Q: The target is Lsr2 protein from Nocardiaceae: MIIRISDLEVTVHESDDLNRMHVESDSDHIAIDTALRSSGLGHLGEENSVVLDTAALRSRCTDPTPDWERRWAAMMDYATKKGWTRDGGRSIVAHIESQ

The starting antibody Fv, numbered sequentially along its heavy (HC) and light (LC) chains: VH: EVQLVESGGGLVQPGGSLRLSCAASGFDDDFYYMHWVRQAPGKGLEWVASINTVLDETYYADSVKGRFTISADTSKNTAYLQMNSLRAEDTAVYYCARNRDSPPYLGFFYWGQGTLVTVSS VL: DIQMTQSPSSLSASVGDRVTITCRASQSIRNSLAWYQQKPGKAPKLLIYSASKLQSGVPSRFSGSRSGTDFTLTISSLQPEDFATYYCQQTATTNQYTFGQGTKVEIK

Co-folded model of the target and the binder:
Amino acid sequence: MIIRISDLEVTVHESDDLNRMHVESDSDHIAIDTALRSSGLGHLGEENSVVLDTAALRSRCTDPTPDWERRWAAMMDYATKKGWTRDGGRSIVAHIESQ
Amino acid sequence: EVQLVESGGGLVQPGGSLRLSCAASGFDDDFYYMHWVRQAPGKGLEWVASINTVLDETYYADSVKGRFTISADTSKNTAYLQMNSLRAEDTAVYYCARNRDSPPYLGFFYWGQGTLVTVSS
Amino acid sequence: DIQMTQSPSSLSASVGDRVTITCRASQSIRNSLAWYQQKPGKAPKLLIYSASKLQSGVPSRFSGSRSGTDFTLTISSLQPEDFATYYCQQTATTNQYTFGQGTKVEIK
């Protein structure tokens, strides 16, 4: 899953690929934070990362396969073990990569 | 110390079977993403198979689909490659490799020493 | 399927030379490209991930760059220990991890 941020616009790509999750952007951190807050998806985190609301992120995932919910739950359990969740598990941390 | 150790290579006849093992040590208990990559003598690297143990997903190169099966025993931190219907072109050094278990995940950050498989009559 | 075309297949250079190796993807992979070094009889070693990010412990004379679907590995000043074969790898798809054909770098 790739969260793409460009020109203050946020789009979600490859929502069925739960093997990875990151933000792709060449925008500065202020623009990334603004785009995420404006879209209701989250906000800038620490150390070149973002914090994404999982309910809002899930609402942007189109046409998931029937097994997607099990895979999402497995990914979230793993993220929790790694310390990549926030807000009692309602949010997930993702790194920012250049486009 | 992080370590990947392959075993189970050897000489086998065409049409035969062989099972490779990749034992991981020095990692956290999270056995996430494991890959098999092979290199025929004097040739380049070829990705063979991958397993994601968190999502319970497996992937294969077209050249091995239906003949090879990747699996893992997470309680032993060990991945396996079951190779059936072996052909002369499967002759290679087989490496196991692993991603990082934290972002960025992409790229094979850890490699074993390799185990030689020779398919010859 | 994504094809990776690596060039040149081999090169010879002197210590201190600037060496450039290129890799082209058959379609957009954005920054999902890794570079590896392999010495004879050894496993590959990751040099560059995400097209331009230097792996820990890799000397700063190594760098990676991207222009569209064209990727470049540069060694700014070749050292004797850089004699090896270099591979690019696309990491854009989880059902395929295509390697380039390799570039053998020979000193002298």

All structures and binding changes here are computed predictions, not observations.

Should HC P103L and Y105P with LC N95K be considered a downgrade from the start?

A: No, a predicted upgrade, and this becomes the reference. HC Leu103 keeps proline's contact with target Trp84 but gives up His95, while HC Pro105 takes over tyrosine's place against target Arg20. LC Lys95 grazes target Asp16 and Asp17, whose charge suits it, and LC Thr94 gains hydrogen bonds to target Asp17 and Asn19. No single mutation can take the credit.

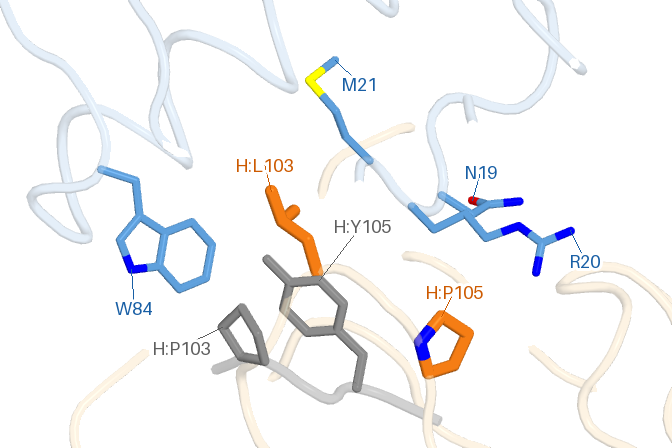
HC P103L and Y105P near target Arg20 and Trp84, with the old binder laid onto the new pose (old side chains gray, new orange, target blue). In every panel, a dashed line is a polar contact in that particular model; the text follows the consensus of the predictions, so the two can differ.

Q: How do HC N52D and D101I with LC N31H compare with the reference?

A: They probably underperform it badly, and no reliable pose emerges. In the reference, HC Asn52 hydrogen-bonds to target Asn19, HC Asp101 forms a salt bridge with target Lys82, and LC Asn31 bonds to the backbone of target Gln99. Isoleucine cannot keep that bridge, but any of the three changes could be responsible.

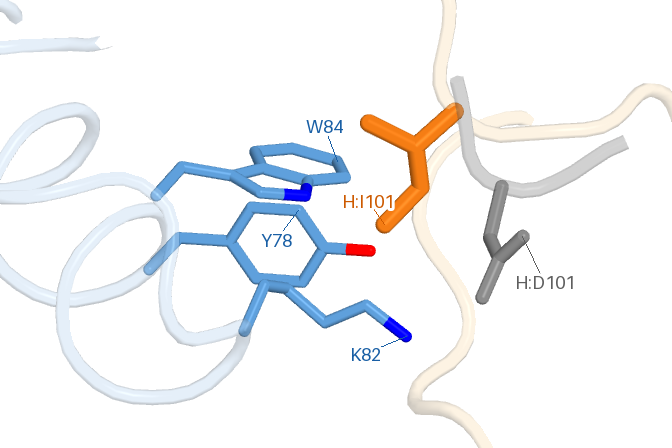
HC D101I near target Tyr78, Lys82 and Trp84, laid onto the earlier pose.

Q: With HC L55V and S102D plus LC K95N, would binding suffer?

A: Yes, severely in the prediction, which finds no trustworthy pose. HC Leu55 nestles among target Leu18, Asn19, Arg71 and Met75, and the shorter valine may not fill that space. HC Ser102 only grazes target Trp84, and the LC reversion removes a positive charge near two target aspartates.

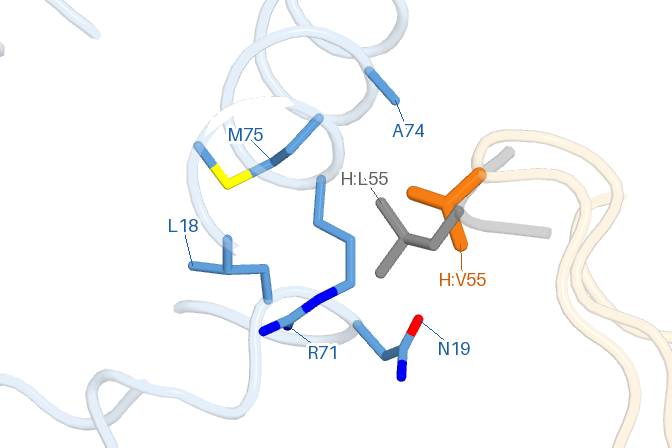
HC L55V near target Leu18, Asn19, Arg71 and Met75.

Q: Is the variant with HC D56Y, HC S102L and LC S50R predicted to give tighter binding, and so worth synthesizing?

A: Probably not; predicted binding looks unchanged. LC Arg50 forms salt bridges with target Glu24 and Glu97, and HC Leu102 lies against target Tyr78 and Trp84, where the serines hardly made contact. HC position 56 stays peripheral. HC Asp101 loses its bridge to target Lys82, which may offset the gains.

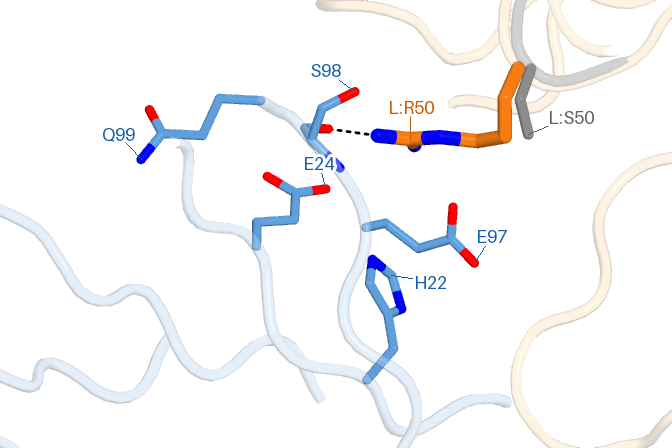
LC S50R near target Glu24, Glu97 and Ser98.

Q: Is weaker binding expected from HC N52H and P104S?

A: No, comparable binding is predicted. HC His52 rests on target Asn19 instead of hydrogen-bonding to it. HC Ser104 keeps proline's contact with target His22 and adds hydrogen bonds to His22 and Glu97. HC Asp30 loses its salt bridge to target Lys81, so gains and losses may cancel.

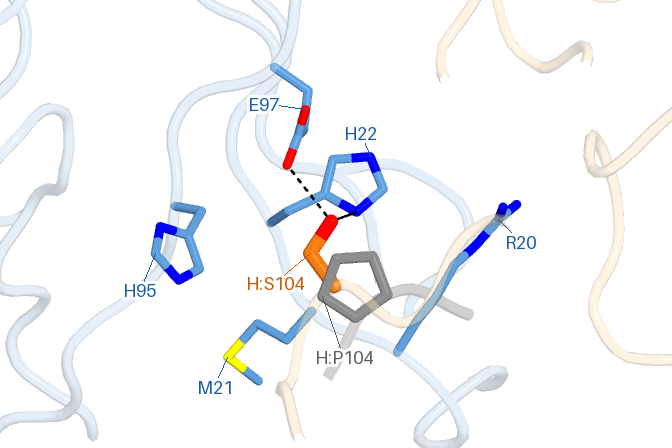
HC P104S near target His22 and Glu97.

Q: Are HC D30E and Y59E a downgrade?

A: Yes, a predicted downgrade. HC Glu30 keeps the charge but not aspartate's salt bridge to target Lys81, suggesting that reach matters. HC Glu59 loses tyrosine's hydrogen bond to target Asn19, although HC Glu57 picks one up.

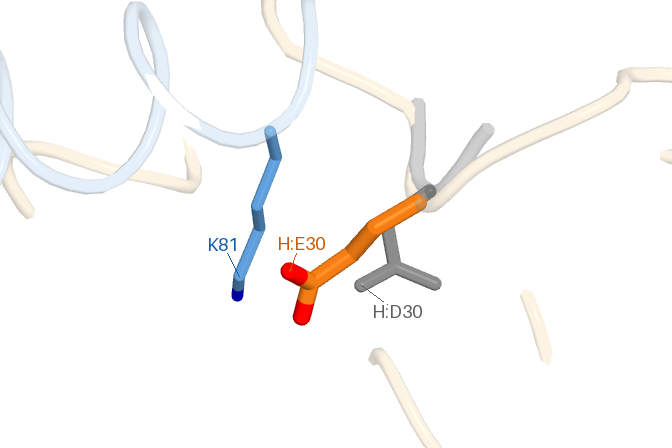
HC D30E near target Lys81.

Q: Evaluate HC D56Y, E57D and S102K against the reference.

A: They probably fall far short, with no dependable pose. HC Glu57 pairs with target Arg71, and aspartate has less reach. HC Lys102 might be repelled by target Lys82. Tyr56 was tolerated earlier, which makes it a weaker suspect.

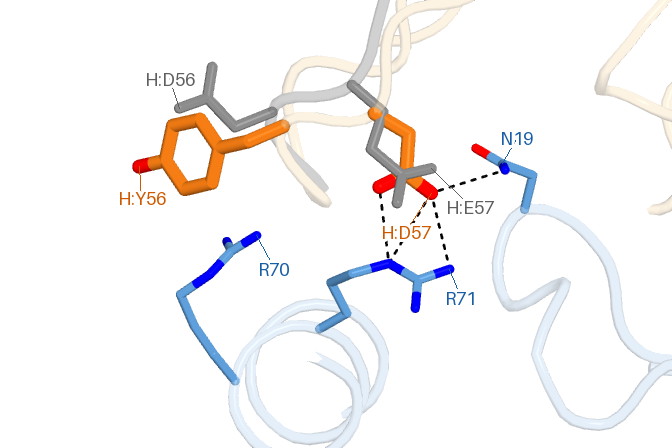
HC E57D and D56Y near target Asn19, Arg70 and Arg71.

Q: If HC E57D and L103K and LC T94R were made, would binding suffer?

A: Yes, it is predicted to suffer greatly. HC Asp57 still bridges to target Arg71, so the trouble may lie elsewhere. HC Lys103 abandons leucine's contact with target Trp84. LC Arg94 reaches target Asp16 but loses threonine's hydrogen bonds to Asp17 and Asn19, and the new salt bridge apparently cannot replace that close fit.

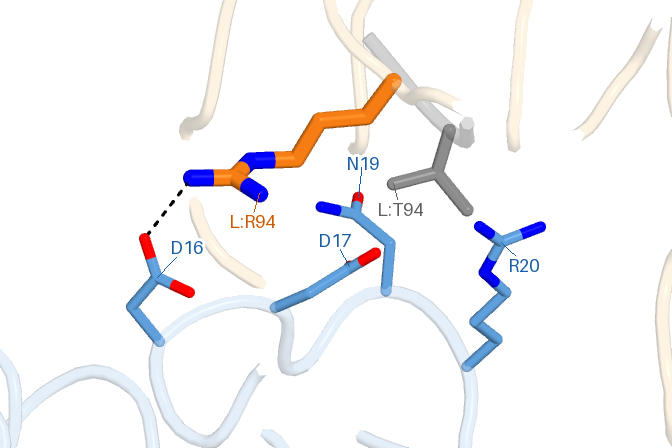
LC T94R near target Asp16, Asp17, Asn19 and Arg20.

Q: Are HC L55W and L103V worth making, if the goal is higher predicted affinity?

A: No, the pair is predicted to bind worse. HC Trp55 covers leucine's patch plus target Ala74, but the backbone hydrogen bond to target Arg70 disappears, as does HC Glu57's bridge to Arg71. The large ring may crowd the site. HC Val103 keeps target Trp84 and adds Arg20 and Met21.

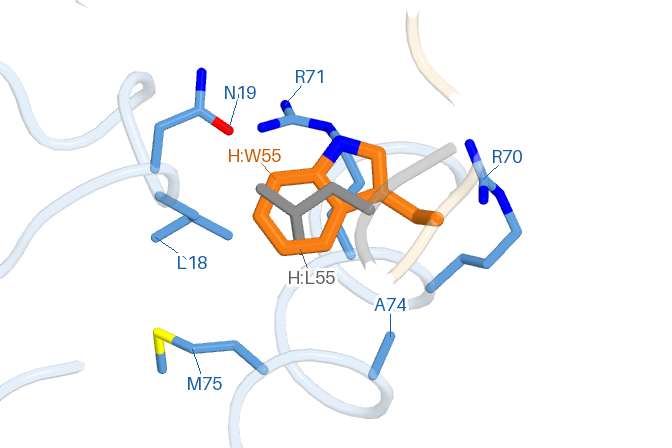
HC L55W near target Leu18, Arg70, Arg71 and Met75.

Q: Should one expect HC L55T with LC K53Y to bind less well?

A: Yes, much weaker binding is expected. HC Thr55 still touches target Arg71 and Met75 but no longer Leu18 or Asn19, plausibly being too short and polar. LC Tyr53 forfeits lysine's salt bridge to target Glu97 and finds no lasting replacement.

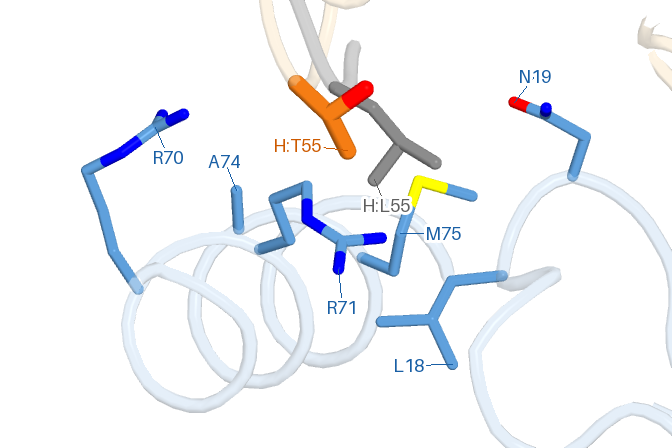
HC L55T near target Leu18, Asn19, Arg71 and Met75.

Q: Would HC Y33S and L103N count as a downgrade?

A: No, the prediction is essentially a lateral move. HC Ser33 loses tyrosine's contact with target Asn19. HC Asn103 stays against target Trp84, adds Arg20 and hydrogen-bonds to the Met21 backbone, so this position apparently need not be hydrophobic.

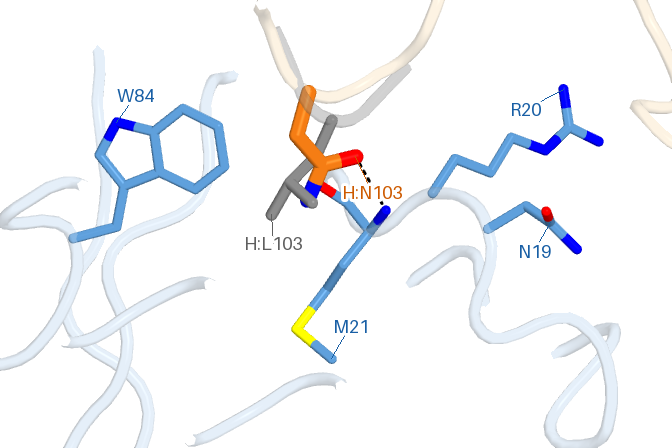
HC L103N near target Arg20, Met21 and Trp84.

Q: How do HC D101M and L106R with LC K95Y measure up?

A: They probably underperform the reference. HC Arg106 turns leucine's glancing contact with target Glu97 into a salt bridge. However, HC Met101 loses the bridge to target Lys82, and LC Tyr95 loses lysine's light contact with the target's acidic loop. Those losses seem to outweigh the gain.

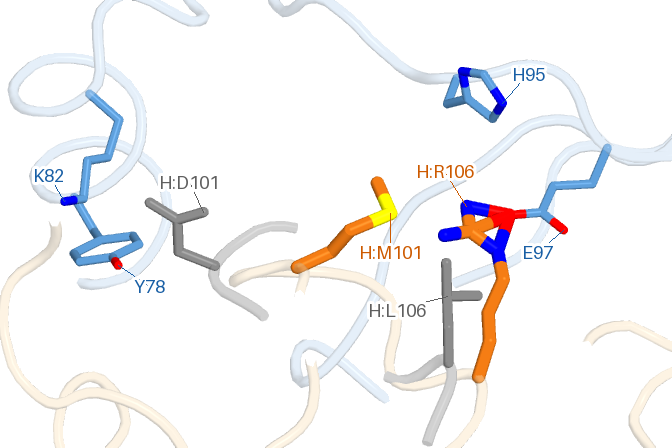
HC D101M and L106R near target Lys82 and Glu97.

Q: Would HC F31D and S102P hurt binding?

A: No, predicted binding improves, and this becomes the reference. HC Phe31 had no stable contact, whereas Asp31 pairs with target Lys81, taking over from HC Asp30. HC Pro102 trades serine's brush with target Trp84 for packing against Tyr78, and may stiffen the loop. HC Leu55 also gains target Ala74. The two mutations' shares cannot be separated.

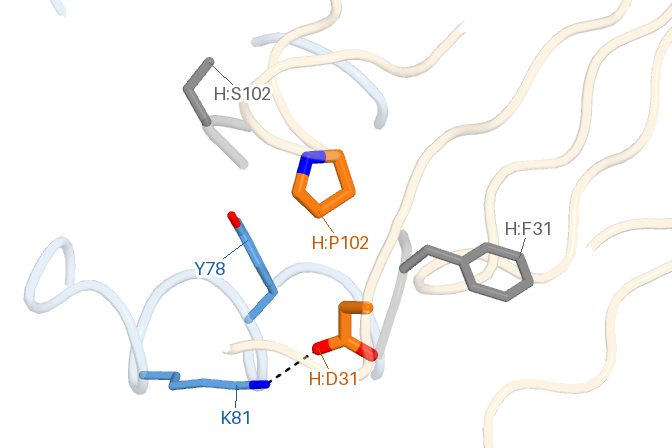
HC F31D and S102P near target Tyr78 and Lys81, with the old binder laid onto the new pose.

Q: Would HC N99P with L106S be worth synthesizing?

A: No, it is predicted to bind far worse. Neither position holds a steady target contact before or after, yet HC Asp101 loses target Lys82 and HC Pro105 loses target Asn19. Proline at the base of CDR-H3 may distort the loop.

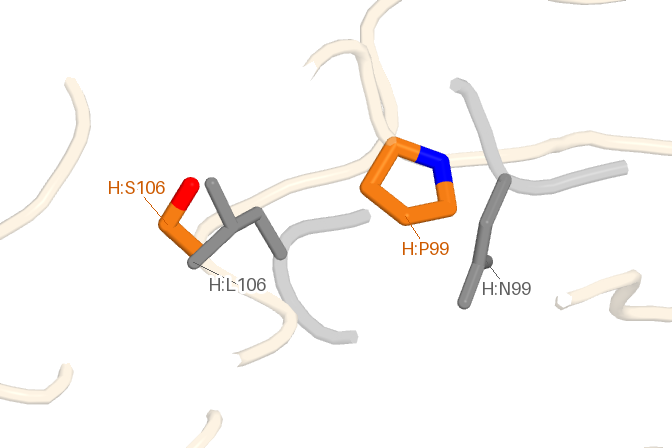
HC N99P and L106S, with no target residue close enough to draw.

Q: Are HC V54R, L103V and P104L expected to bind less well than the reference?

A: Yes, far weaker binding is predicted, without a credible pose. In the reference, HC Val54 and Leu103 both lean on target Tyr78, and HC Pro104 on target Arg20. A long, charged arginine may fit poorly against that aromatic ring, though the loop changes could also contribute.

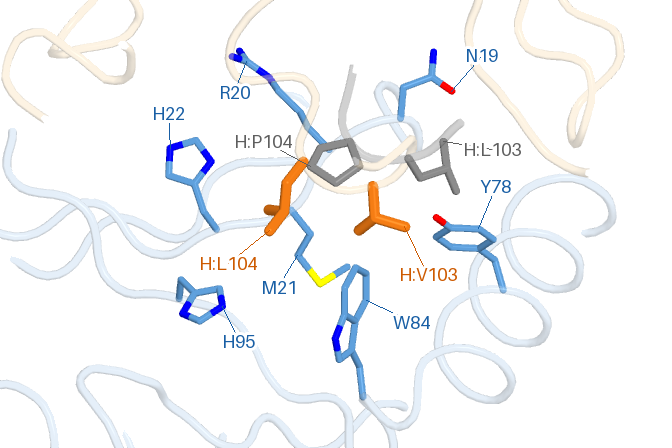
HC L103V and P104L near target Asn19, Arg20 and Tyr78.

Q: Is HC D31T with LC R30Y a downgrade?

A: Yes, a large predicted one, and the pose is left uncertain. Both mutations remove paired charges: HC Asp31 bridges to target Lys81, and LC Arg30 to target Glu14 and Glu24. Neutral side chains cannot reproduce those links.

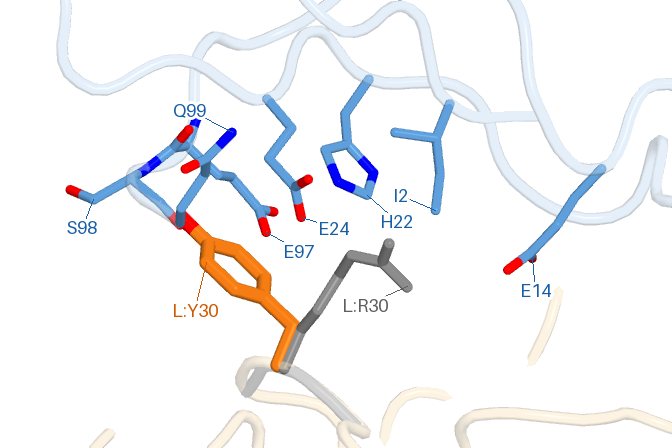
LC R30Y near target Ile2, Glu14 and Glu24, laid onto the earlier pose.

Q: Evaluate HC R100K, P104D and L106S.

A: They probably match the reference. HC positions 100 and 106 stay clear of the target. HC Asp104 gives up proline's contact with target Arg20 and only skims Asn19, while HC Asp29 gains bonds to target Tyr78 and Lys82, perhaps compensating. Tolerance of Ser106 here points to N99P as the likelier problem in their earlier pairing.

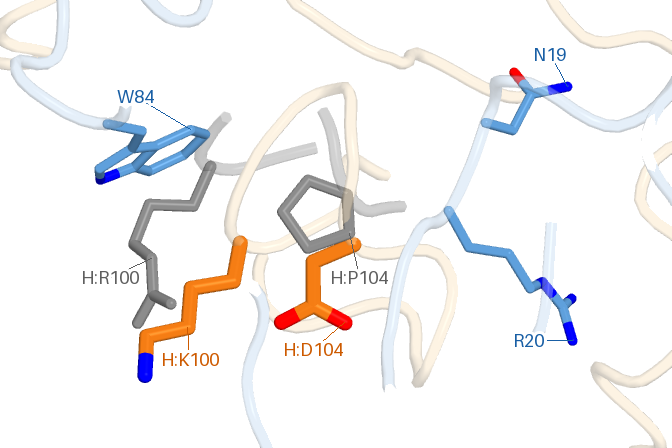
HC P104D and R100K near target Asn19, Arg20 and Trp84.

Q: With HC D31E and N52Y, would binding suffer?

A: Yes, heavily in the prediction, and no convincing pose is found. HC Glu31 may be too long to reproduce aspartate's pairing with target Lys81. Tyrosine may crowd target Asn19, which HC Asn52 hydrogen-bonds and the smaller histidine could lie against.

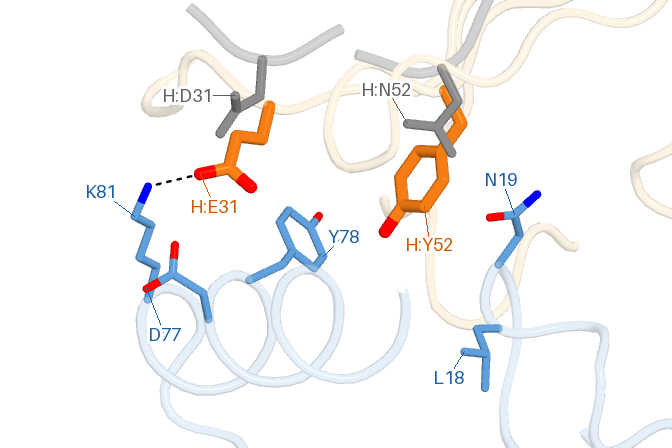
HC D31E and N52Y near target Asn19, Tyr78 and Lys81.

Q: Which design comes out best?

A: The one carrying HC F31D, S102P, P103L and Y105P with LC N95K. It is predicted to bind far better than the start, with a confidently modelled interface: VH: EVQLVESGGGLVQPGGSLRLSCAASGFDDDDYYMHWVRQAPGKGLEWVASINTVLDETYYADSVKGRFTISADTSKNTAYLQMNSLRAEDTAVYYCARNRDPLPPLGFFYWGQGTLVTVSS VL: DIQMTQSPSSLSASVGDRVTITCRASQSIRNSLAWYQQKPGKAPKLLIYSASKLQSGVPSRFSGSRSGTDFTLTISSLQPEDFATYYCQQTATTKQYTFGQGTKVEIK

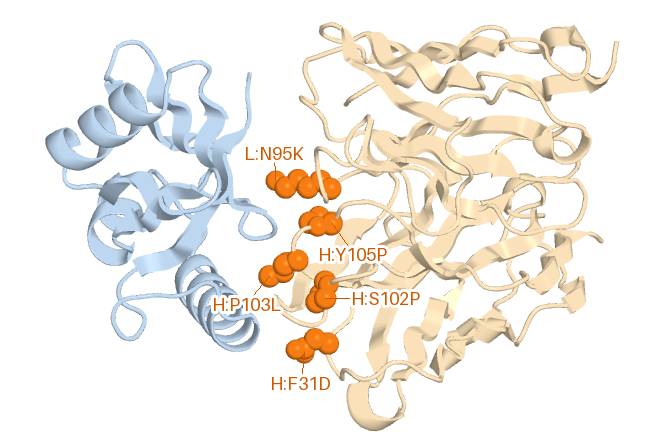
The final complex, with the target pale blue, the binder pale orange and side chains that differ from the start as orange spheres.

Q: What does this target want from a binder?

A: The predictions favor a close fit around target Asn19, with hydrogen bonds from HC Asn52 and Glu57 and packing from LC Thr94. They favor leucine at HC 55, filling the patch formed by target Leu18, Arg71, Ala74 and Met75. Compact nonpolar residues, HC Val54 and Pro102, suit target Tyr78. HC Leu103, Pro104 and Pro105 cover target Asn19 and Arg20, although 103 and 104 tolerate some polar replacements.

Around this core, the predictions favor matched charges: HC Asp31, Glu57 and Asp101 opposite target Lys81, Arg71 and Lys82, and LC Arg30 opposite target Glu14 and Glu24.

Since every step combines mutations, the cautions are inferences. Avoid resizing HC Leu55, putting proline at HC 99 or charge at HC 102, placing arginine at HC 54 or LC 94, and neutralizing the paired charges. Extra salt bridges to target Glu97 bring no net predicted gain in the combinations tried.